The target is a copper chaperone from Dyadobacter, possibly a single domain of it.

Target sequence: MNDNLLNQAFILVFRTSINRKKDVRLLMPMLNACPEIINWHVDITDIDNVLRIESTHPDCLSVIEKIKQAGYMCEELNY

Starting nanobody, numbered sequentially along the chain: DVQLQASGGGSVQAGGSLRLSCVASQNIFNFFIMGWYRQVPGSQRERVALIGEGGSVYAGSVEGRFTISRDNAKNSIYLQMNNLKPEDSAVYYCRALGRRLYWGQGTQVTVSS

Predicted structure:
């Protein structure tokens, strides 16, 4: 099986208020449980606290909503 | 459907303490995050404290005074509120974030100066 055809991914980038290691630890189990997320990373040292998601879908609306409902700002950066 | 029942609100003098409880109708292990929000009339609900497997977070205005905890055996979370101030007066709401998002009924906390 050709894994490249099955592993097509979308890169989604968000500006957030996730700015402390404990915020990342709180959100980690929820993000890890999302089946559409292949990989994710939050750069808490970045001025925008950028969340980068490698996803199987072109958007992550349900994940974004859960992040917002946990009280964090999360908005898509345009590319 | 999940039910979240909050209790423990009441009236207290400034400097006093209260402990809020929230009991879920399901095993709380099924929620990634649970916690407390509060609302004064005319404002949006604001985050007070959240707890999950990775730890707890607090609003800056309550850090050091409030402690969130969970008891999986009782399907409950708690908010211990110490050194209460008049600005802590609000309706407090329990929240659960799992596959779906749930709110509990509010419980009124009133702090007199």
């Amino acid at each position: 099986m050709n894994d490249n055809l099955l592993n097509q991914a979308f890169i989604l980038v968000f500006r957030t208020s996730i700015n402390r290691k404990k915020d990342v630890r709180l959100l980690m189990p929820m993000l890890n449980a999302c089946p559409e997320i292949i990989n994710w990373h939050v750069d808490i040292t970045d001025i925008d606290n950028v969340l980068r998601i490698e996803s199987t879908h072109p958007d992550c609306l349900s994940v974004i909503e859960k992040i917002k409902q946990a009280g964090y700002m999360c908005e898509e950066l345009n590319y | 459907d999940v039910q979240l029942q909050a209790s423990g609100g009441g009236s207290v003098q400034a400097g006093g303490s209260l402990r809020l409880s929230c009991v879920a109708s399901q095993n709380i292990f099924n929620f990634f995050i649970m916690g407390w929000y509060r609302q004064v009339p005319g404002s949006q609900r604001e985050r007070v404290a959240l707890i999950g497997e990775g730890g707890s977070v607090y609003a800056g205005s309550v850090e050091g005074r409030f402690t969130i905890s969970r008891d999986n055996a009782k399907n409950s979370i708690y908010l211990q509120m110490n050194n209460l101030k008049p600005e802590d007066s609000a309706v407090y709401y329990c929240r659960a974030l799992g596959r779906r998002l749930y709110w509990g009924q509010g419980t009124q906390v009133t702090v007199s100066s």

All structures and binding effects here are computed, and none has been tested in the lab.

## Variant 1: Three substitutions

How does the starting nanobody respond to p.Gly54Thr/p.Val57Glu/p.Arg99Tyr?

Result: It is predicted to bind much more weakly, with no reliable pose. In CDR2, Val57 originally rests against target Lys22 and Leu26, while Gly54 and CDR3's Arg99 only graze the target. A charge beside that leucine may be costly, though any of the mutations could be responsible.

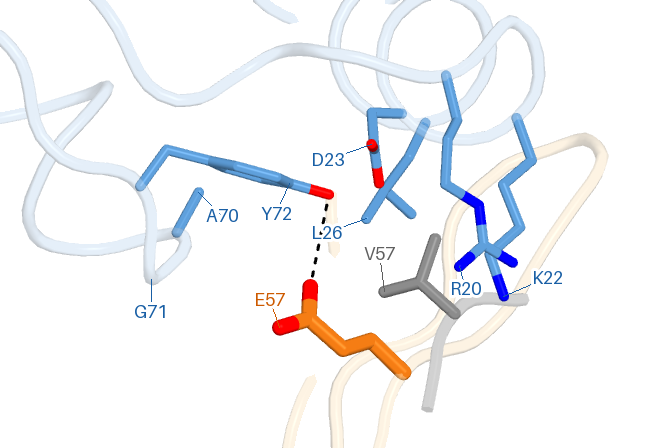
Binder p.Val57Glu near target Lys22 and Leu26, with the old side chain gray, the new one orange and target residues blue. Throughout, dashed lines are the polar contacts of just the one model drawn; the text follows the consensus of the predictions, so the two can differ.

## Variant 2: Branched side chains

What does p.Val57Thr/p.Leu97Ile do?

Result: Predicted binding is far weaker, and the placement becomes uncertain. Threonine adds a hydroxyl where valine meets target Leu26, and isoleucine reshapes a CDR3 contact with target Gln69 and Ala70.

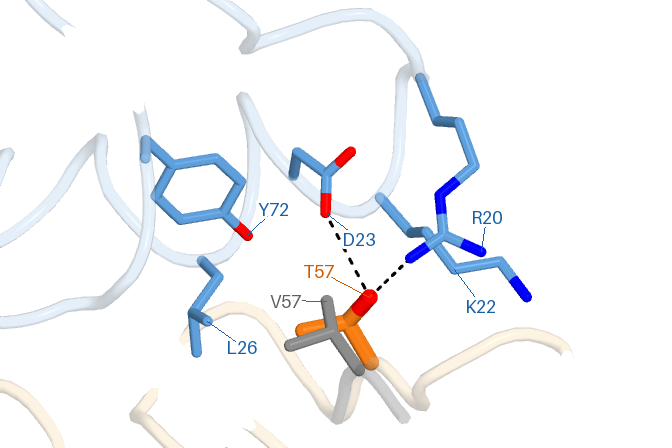
Binder p.Val57Thr near target Lys22 and Leu26.

## Variant 3: CDR1 and CDR2

What about p.Phe32Tyr/p.Gly54Asp/p.Val57Thr?

Result: This variant is also expected to bind much more weakly and has no dependable pose. Phe32, in CDR1, originally covers target Pro29, Met30 and Ala33. All three mutations add polarity, so their effects are hard to separate.

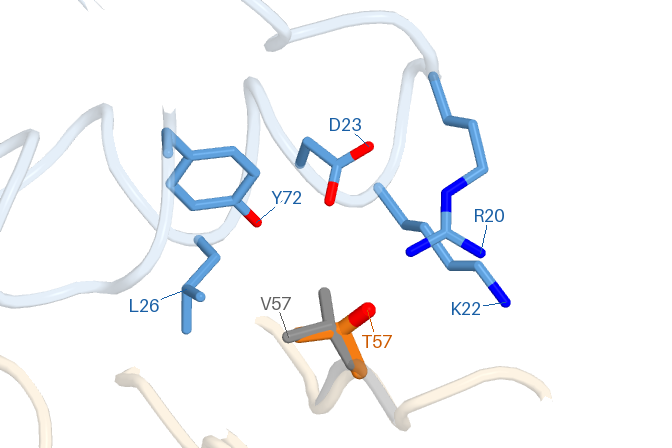
Binder p.Val57Thr, overlaid on the earlier pose, near target Lys22 and Leu26.

## Variant 4: Positions 53 and 57

How does p.Glu53Gln/p.Val57Thr fare?

Result: The model predicts much weaker binding and cannot settle on a pose. Binder Glu53 only brushes target Pro29, so suspicion falls on the recurring loss of Val57.

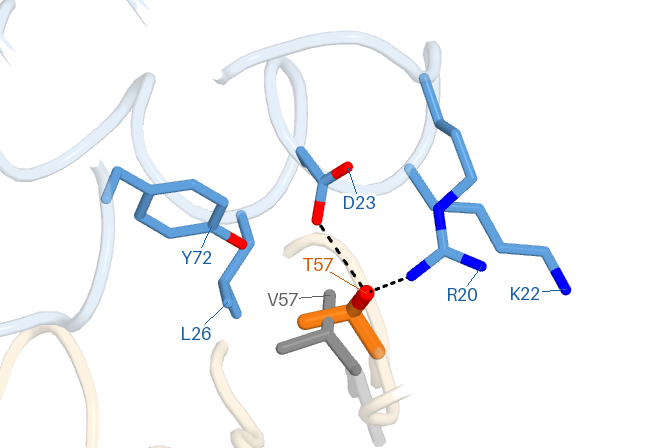
Binder p.Val57Thr beside target Lys22, Asp23 and Leu26.

## Variant 5: Leucine and tyrosine

What happens with p.Ile33Leu/p.Val57Tyr?

Result: The nanobody is predicted to bind far more weakly, again without a credible pose. Its original Ile33 and Val57 both lean on target Leu26, where shape may matter as much as hydrophobicity.

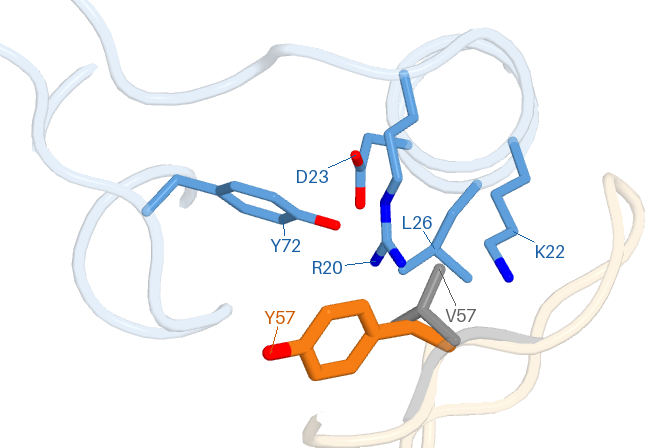
Binder p.Val57Tyr, overlaid on the earlier pose, near target Lys22 and Leu26.

## Variant 6: Positions 33, 50 and 54

What is the effect of p.Ile33Thr/p.Leu50Gly/p.Gly54Asn?

Result: Computed binding is much weaker, and no convincing pose emerges. Binder Ile33 and Leu50 both contact target Leu26, with Leu50 also reaching Ala70. Shrinking both probably strips away hydrophobic packing.

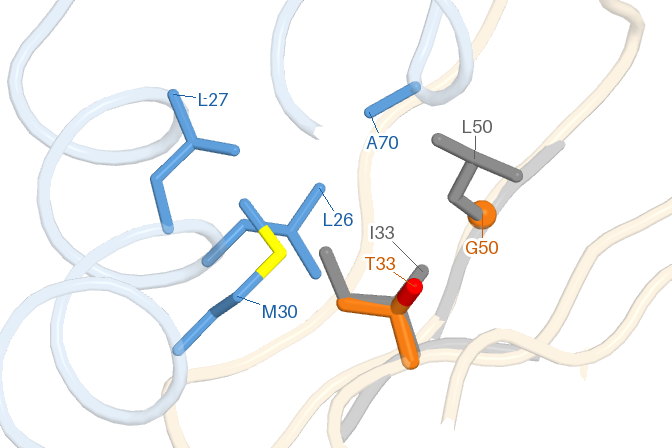
Binder p.Ile33Thr/p.Leu50Gly, overlaid on the earlier pose, near target Leu26 and Ala70.

## Variant 7: Positions 54 and 56

How does p.Gly54Phe/p.Ser56Thr compare with the start?

Result: It is predicted to bind more tightly and becomes the running best. Gly54 only skims target Arg25, whereas Phe54 lies against target Met28 and Pro29, nonpolar partners well suited to a ring. Thr56, like the serine, hardly reaches target Lys22, making Phe54 the likelier contributor. Elsewhere, the binder's Tyr37 and Arg47 lose hydrogen bonds to the backbone of target Gln69 and Ala70, and Arg47 finds Gly71 instead.

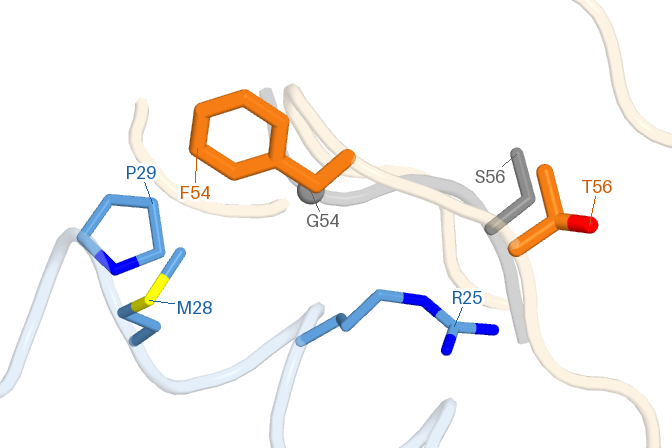
Binder p.Gly54Phe/p.Ser56Thr, with target Arg25, Met28 and Pro29.

## Variant 8: Asparagine at 54

What does p.Phe54Asn do to the new running best?

Result: This single mutation is predicted to weaken binding greatly, leaving no trustworthy pose. A small polar amide presumably cannot replace the ring's packing against target Met28 and Pro29.

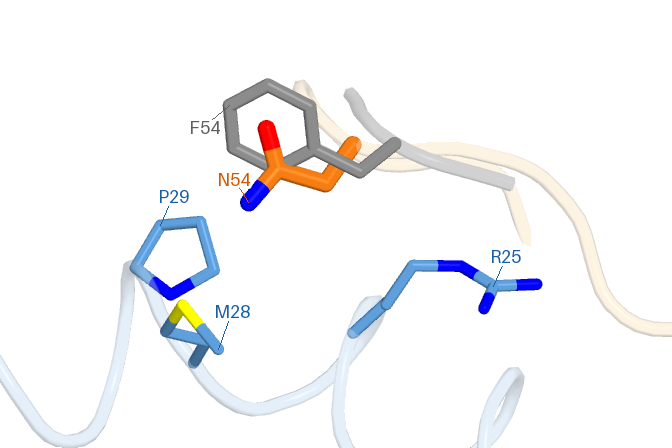
Binder p.Phe54Asn near target Arg25, Met28 and Pro29.

## Variant 9: Methionine at 95

What follows from p.Arg95Met, in CDR3?

Result: The variant is predicted to bind much more tightly and takes over as the running best. Arg95 hydrogen-bonds to the backbone of target Gln69, while Met95 scarcely touches that residue. However, the binder's Tyr37 and Arg47 regain their bonds to the Gln69 and Ala70 backbone, and Leu50 replaces Ile33 and Leu97 against Ala70. Removing the bulky charge may let the framework seat better.

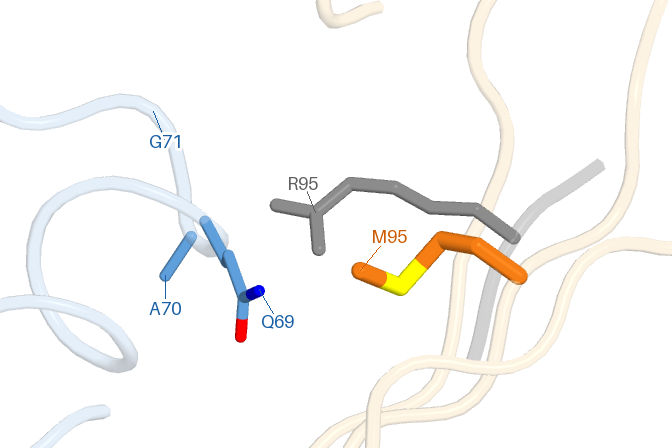
Binder p.Arg95Met near target Gln69, Ala70 and Gly71.

## Variant 10: CDR2 and CDR3

How does p.Gly55Ala/p.Arg99Glu/p.Leu101Thr perform?

Result: Predicted binding tightens, and all three mutations enter the running best. Gly55 only grazes target Leu26, but alanine's methyl group nestles among Lys22, Arg25 and Leu26. Glu99 keeps the hydrogen bond from its backbone to target Lys66, and its negative charge may suit that lysine. Thr101 meets target Gln69 as leucine did.

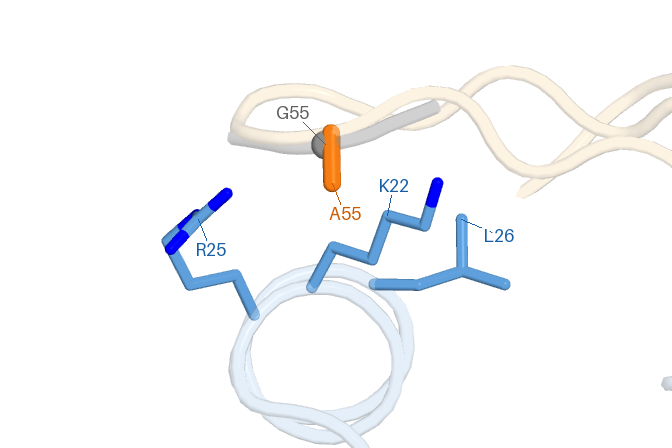
Binder p.Gly55Ala near target Lys22, Arg25 and Leu26.

## Variant 11: Hydrophobic swaps

What comes of p.Phe32Leu/p.Phe54Trp/p.Ala55Leu?

Result: Binding is expected to be far weaker, with the pose unresolved. By now, binder Phe54 also packs against target Arg25 and hydrogen-bonds to it through its own backbone. Enlarging both 54 and 55 may crowd this spot, while Leu32 gives up the ring over target Pro29, Met30 and Ala33.

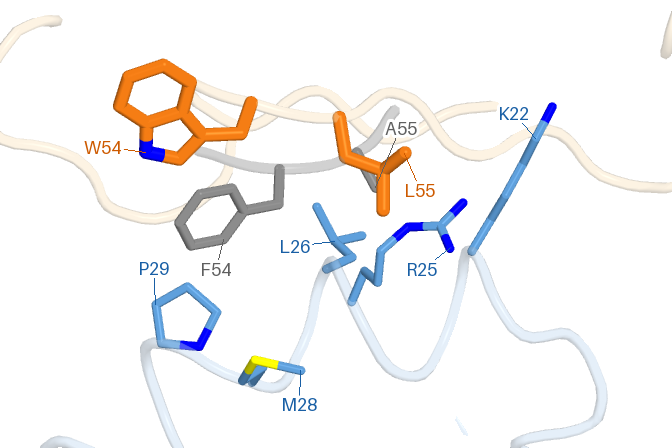
Binder p.Phe54Trp/p.Ala55Leu near target Arg25, Leu26, Met28 and Pro29.

## Variant 12: One mutation per loop

Where does p.Phe32Ile/p.Gly52Asn/p.Leu97Gln lead?

Result: This design is predicted to bind more weakly. Binder Asn52 and Gln97 add hydrogen bonds to the backbone of target Leu26 and Lys66, respectively, but Ile32 loses phenylalanine's contact with target Ala33. The new bonds may not repay the lost packing and the cost of burying polar groups.

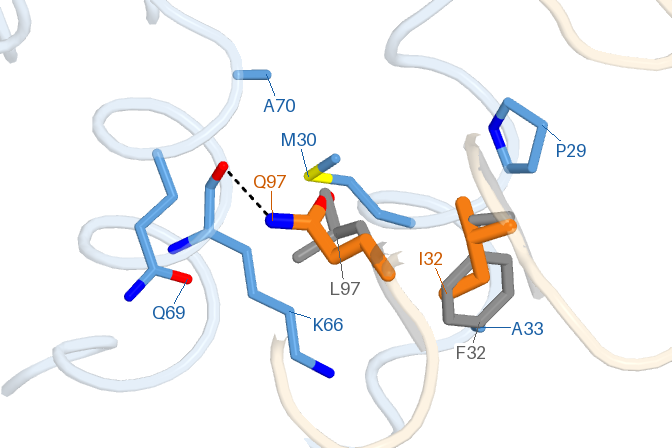
Binder p.Phe32Ile/p.Leu97Gln near target Pro29, Met30, Ala33 and Lys66.

## Variant 13: Methionine and glutamines

What does p.Phe32Met/p.Phe54Gln/p.Gly98Gln change?

Result: Predicted binding becomes much weaker. Binder Met32 misses target Pro29, and Gln54 only skirts Arg25, Met28 and Pro29. Losing both rings probably outweighs the new hydrogen bond from Gln98's backbone to target Lys66.

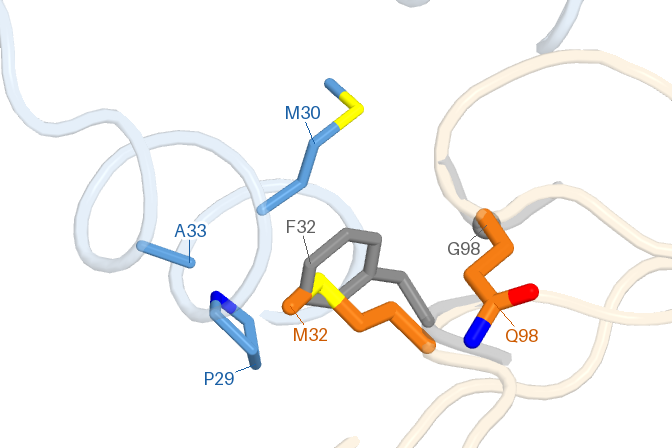
Binder p.Phe32Met/p.Gly98Gln, with target Pro29, Met30 and Ala33.

## Variant 14: Positions 50, 52 and 101

How does the nanobody handle p.Leu50Glu/p.Gly52His/p.Thr101Tyr?

Result: It is predicted to bind far more weakly and has no clear pose. Glutamate puts a charge where Leu50 touches target Leu26 and Ala70, a plausible penalty. The larger His52 and Tyr101 could also crowd target Leu26 and Gln69.

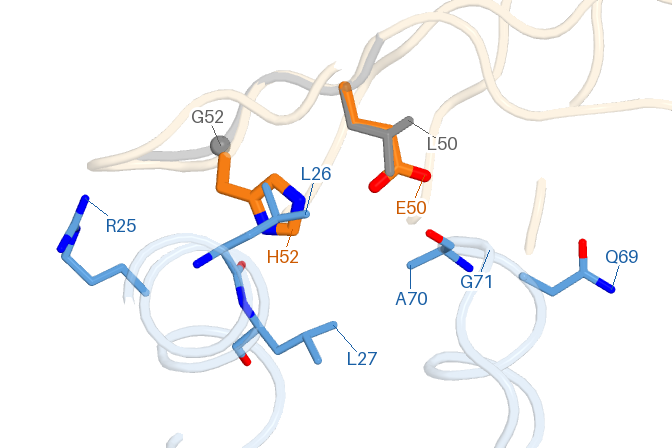
Binder p.Leu50Glu/p.Gly52His, overlaid on the earlier pose, near target Leu26 and Ala70.

## Variant 15: Positions 33, 56 and 57

What about p.Ile33Val/p.Thr56Asp/p.Val57His?

Result: Much weaker binding is predicted. Binder Val33 still meets target Leu26, and Asp56 stays peripheral. His57 trades packing on target Lys22 and Leu26 for hydrogen bonds to Arg20 and Asp23, apparently a poor exchange. Binder Arg47 and Phe54 also lose their hydrogen bonds to target Tyr72 and Arg25.

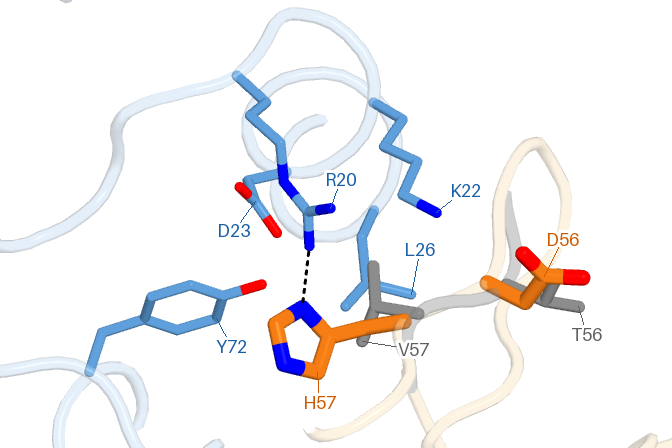
Binder p.Thr56Asp/p.Val57His near target Arg20, Lys22, Asp23 and Leu26.

## Variant 16: Positions 32, 50 and 54

How does p.Phe32Leu/p.Leu50Met/p.Phe54Trp turn out?

Result: The variant is expected to bind much more weakly. Binder Met50 preserves leucine's contacts, but Leu32 falls short of target Ala33, and Trp54 keeps target Met28 and Pro29 while losing Arg25. The two phenylalanines seem to fit their sites better.

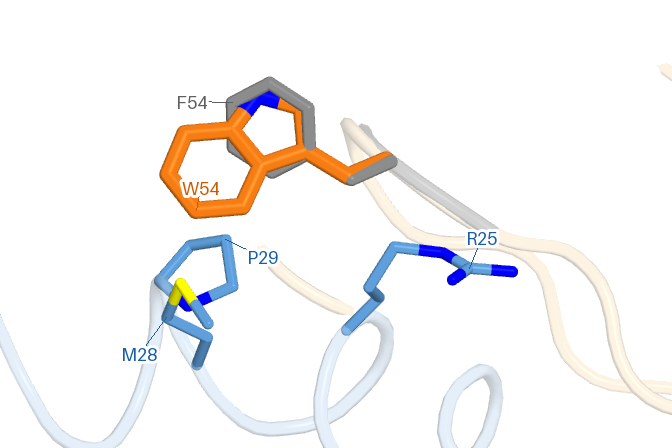
Binder p.Phe54Trp near target Arg25, Met28 and Pro29.

## Variant 17: Tyrosine at 32

What does p.Phe32Tyr do alone?

Result: Predicted binding is essentially unchanged, and the running best keeps Phe32. Tyrosine covers the same target residues, Pro29, Met30 and Ala33. This suggests that variant 3 suffered from its other mutations.

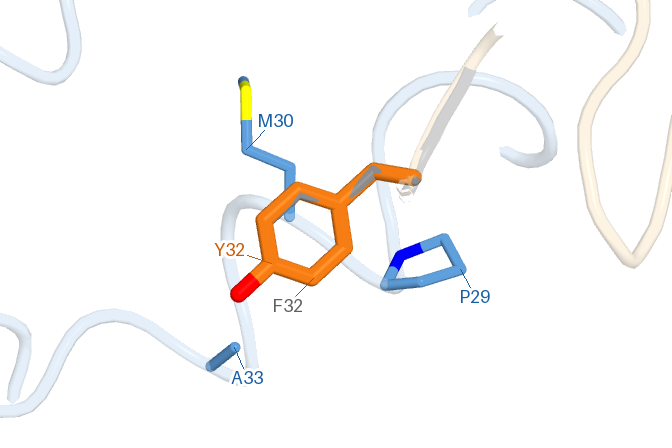
Binder p.Phe32Tyr near target Pro29, Met30 and Ala33.

## Variant 18: Two reversions

What happens when p.Ala55Gly/p.Glu99Arg restores two starting residues?

Result: The design is predicted to bind more weakly. Gly55 gives up the packing among target Lys22, Arg25 and Leu26, while Arg99 keeps its backbone bond to target Lys66. The contacts point to the missing methyl, but the charge reversal may also contribute.

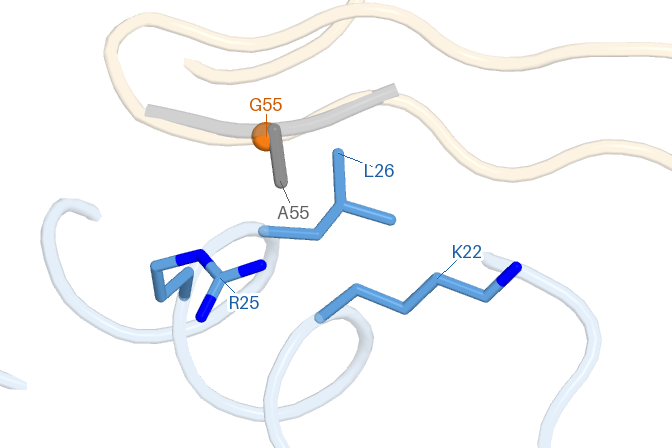
Binder p.Ala55Gly near target Lys22, Arg25 and Leu26.

## What this target wants

The best design overall is variant 10, carrying p.Gly54Phe/p.Gly55Ala/p.Ser56Thr/p.Arg95Met/p.Arg99Glu/p.Leu101Thr. It has a confidently modeled interface and is predicted to bind much more tightly than the start.

Final sequence: DVQLQASGGGSVQAGGSLRLSCVASQNIFNFFIMGWYRQVPGSQRERVALIGEFATVYAGSVEGRFTISRDNAKNSIYLQMNNLKPEDSAVYYCMALGERTYWGQGTQVTVSS

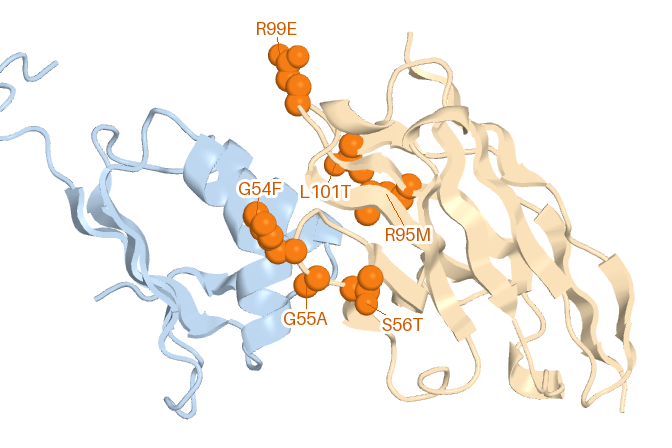
The final complex, with the target pale blue, the binder pale orange and side chains that differ from the start as orange spheres.

The predictions favor closely fitted nonpolar contacts along the target helix running from Lys22 to Ala33. The binder's Ile33, Leu50, Ala55 and Val57 surround target Leu26. Two rings extend that surface: phenylalanine or tyrosine at 32 over target Pro29, Met30 and Ala33, and phenylalanine at 54 against target Arg25, Met28 and Pro29.

Polar contacts come largely from the framework, with Tyr37 and Arg47 hydrogen-bonding to target Gln69, Ala70 and Tyr72, and Glu63 forming a salt bridge with target Lys22. These binder residues are never mutated, so their importance is inferred. In CDR3, the models prefer methionine to arginine at 95, with Leu97 and Glu99 beside target Lys66 and Thr101 against Gln69.

The predictions argue against replacing Val57 or Leu50, removing the ring at 32, or making 54 polar or larger, though most of that evidence comes from combined mutations. Above all, they discourage trading snug hydrophobic packing for extra hydrogen bonds.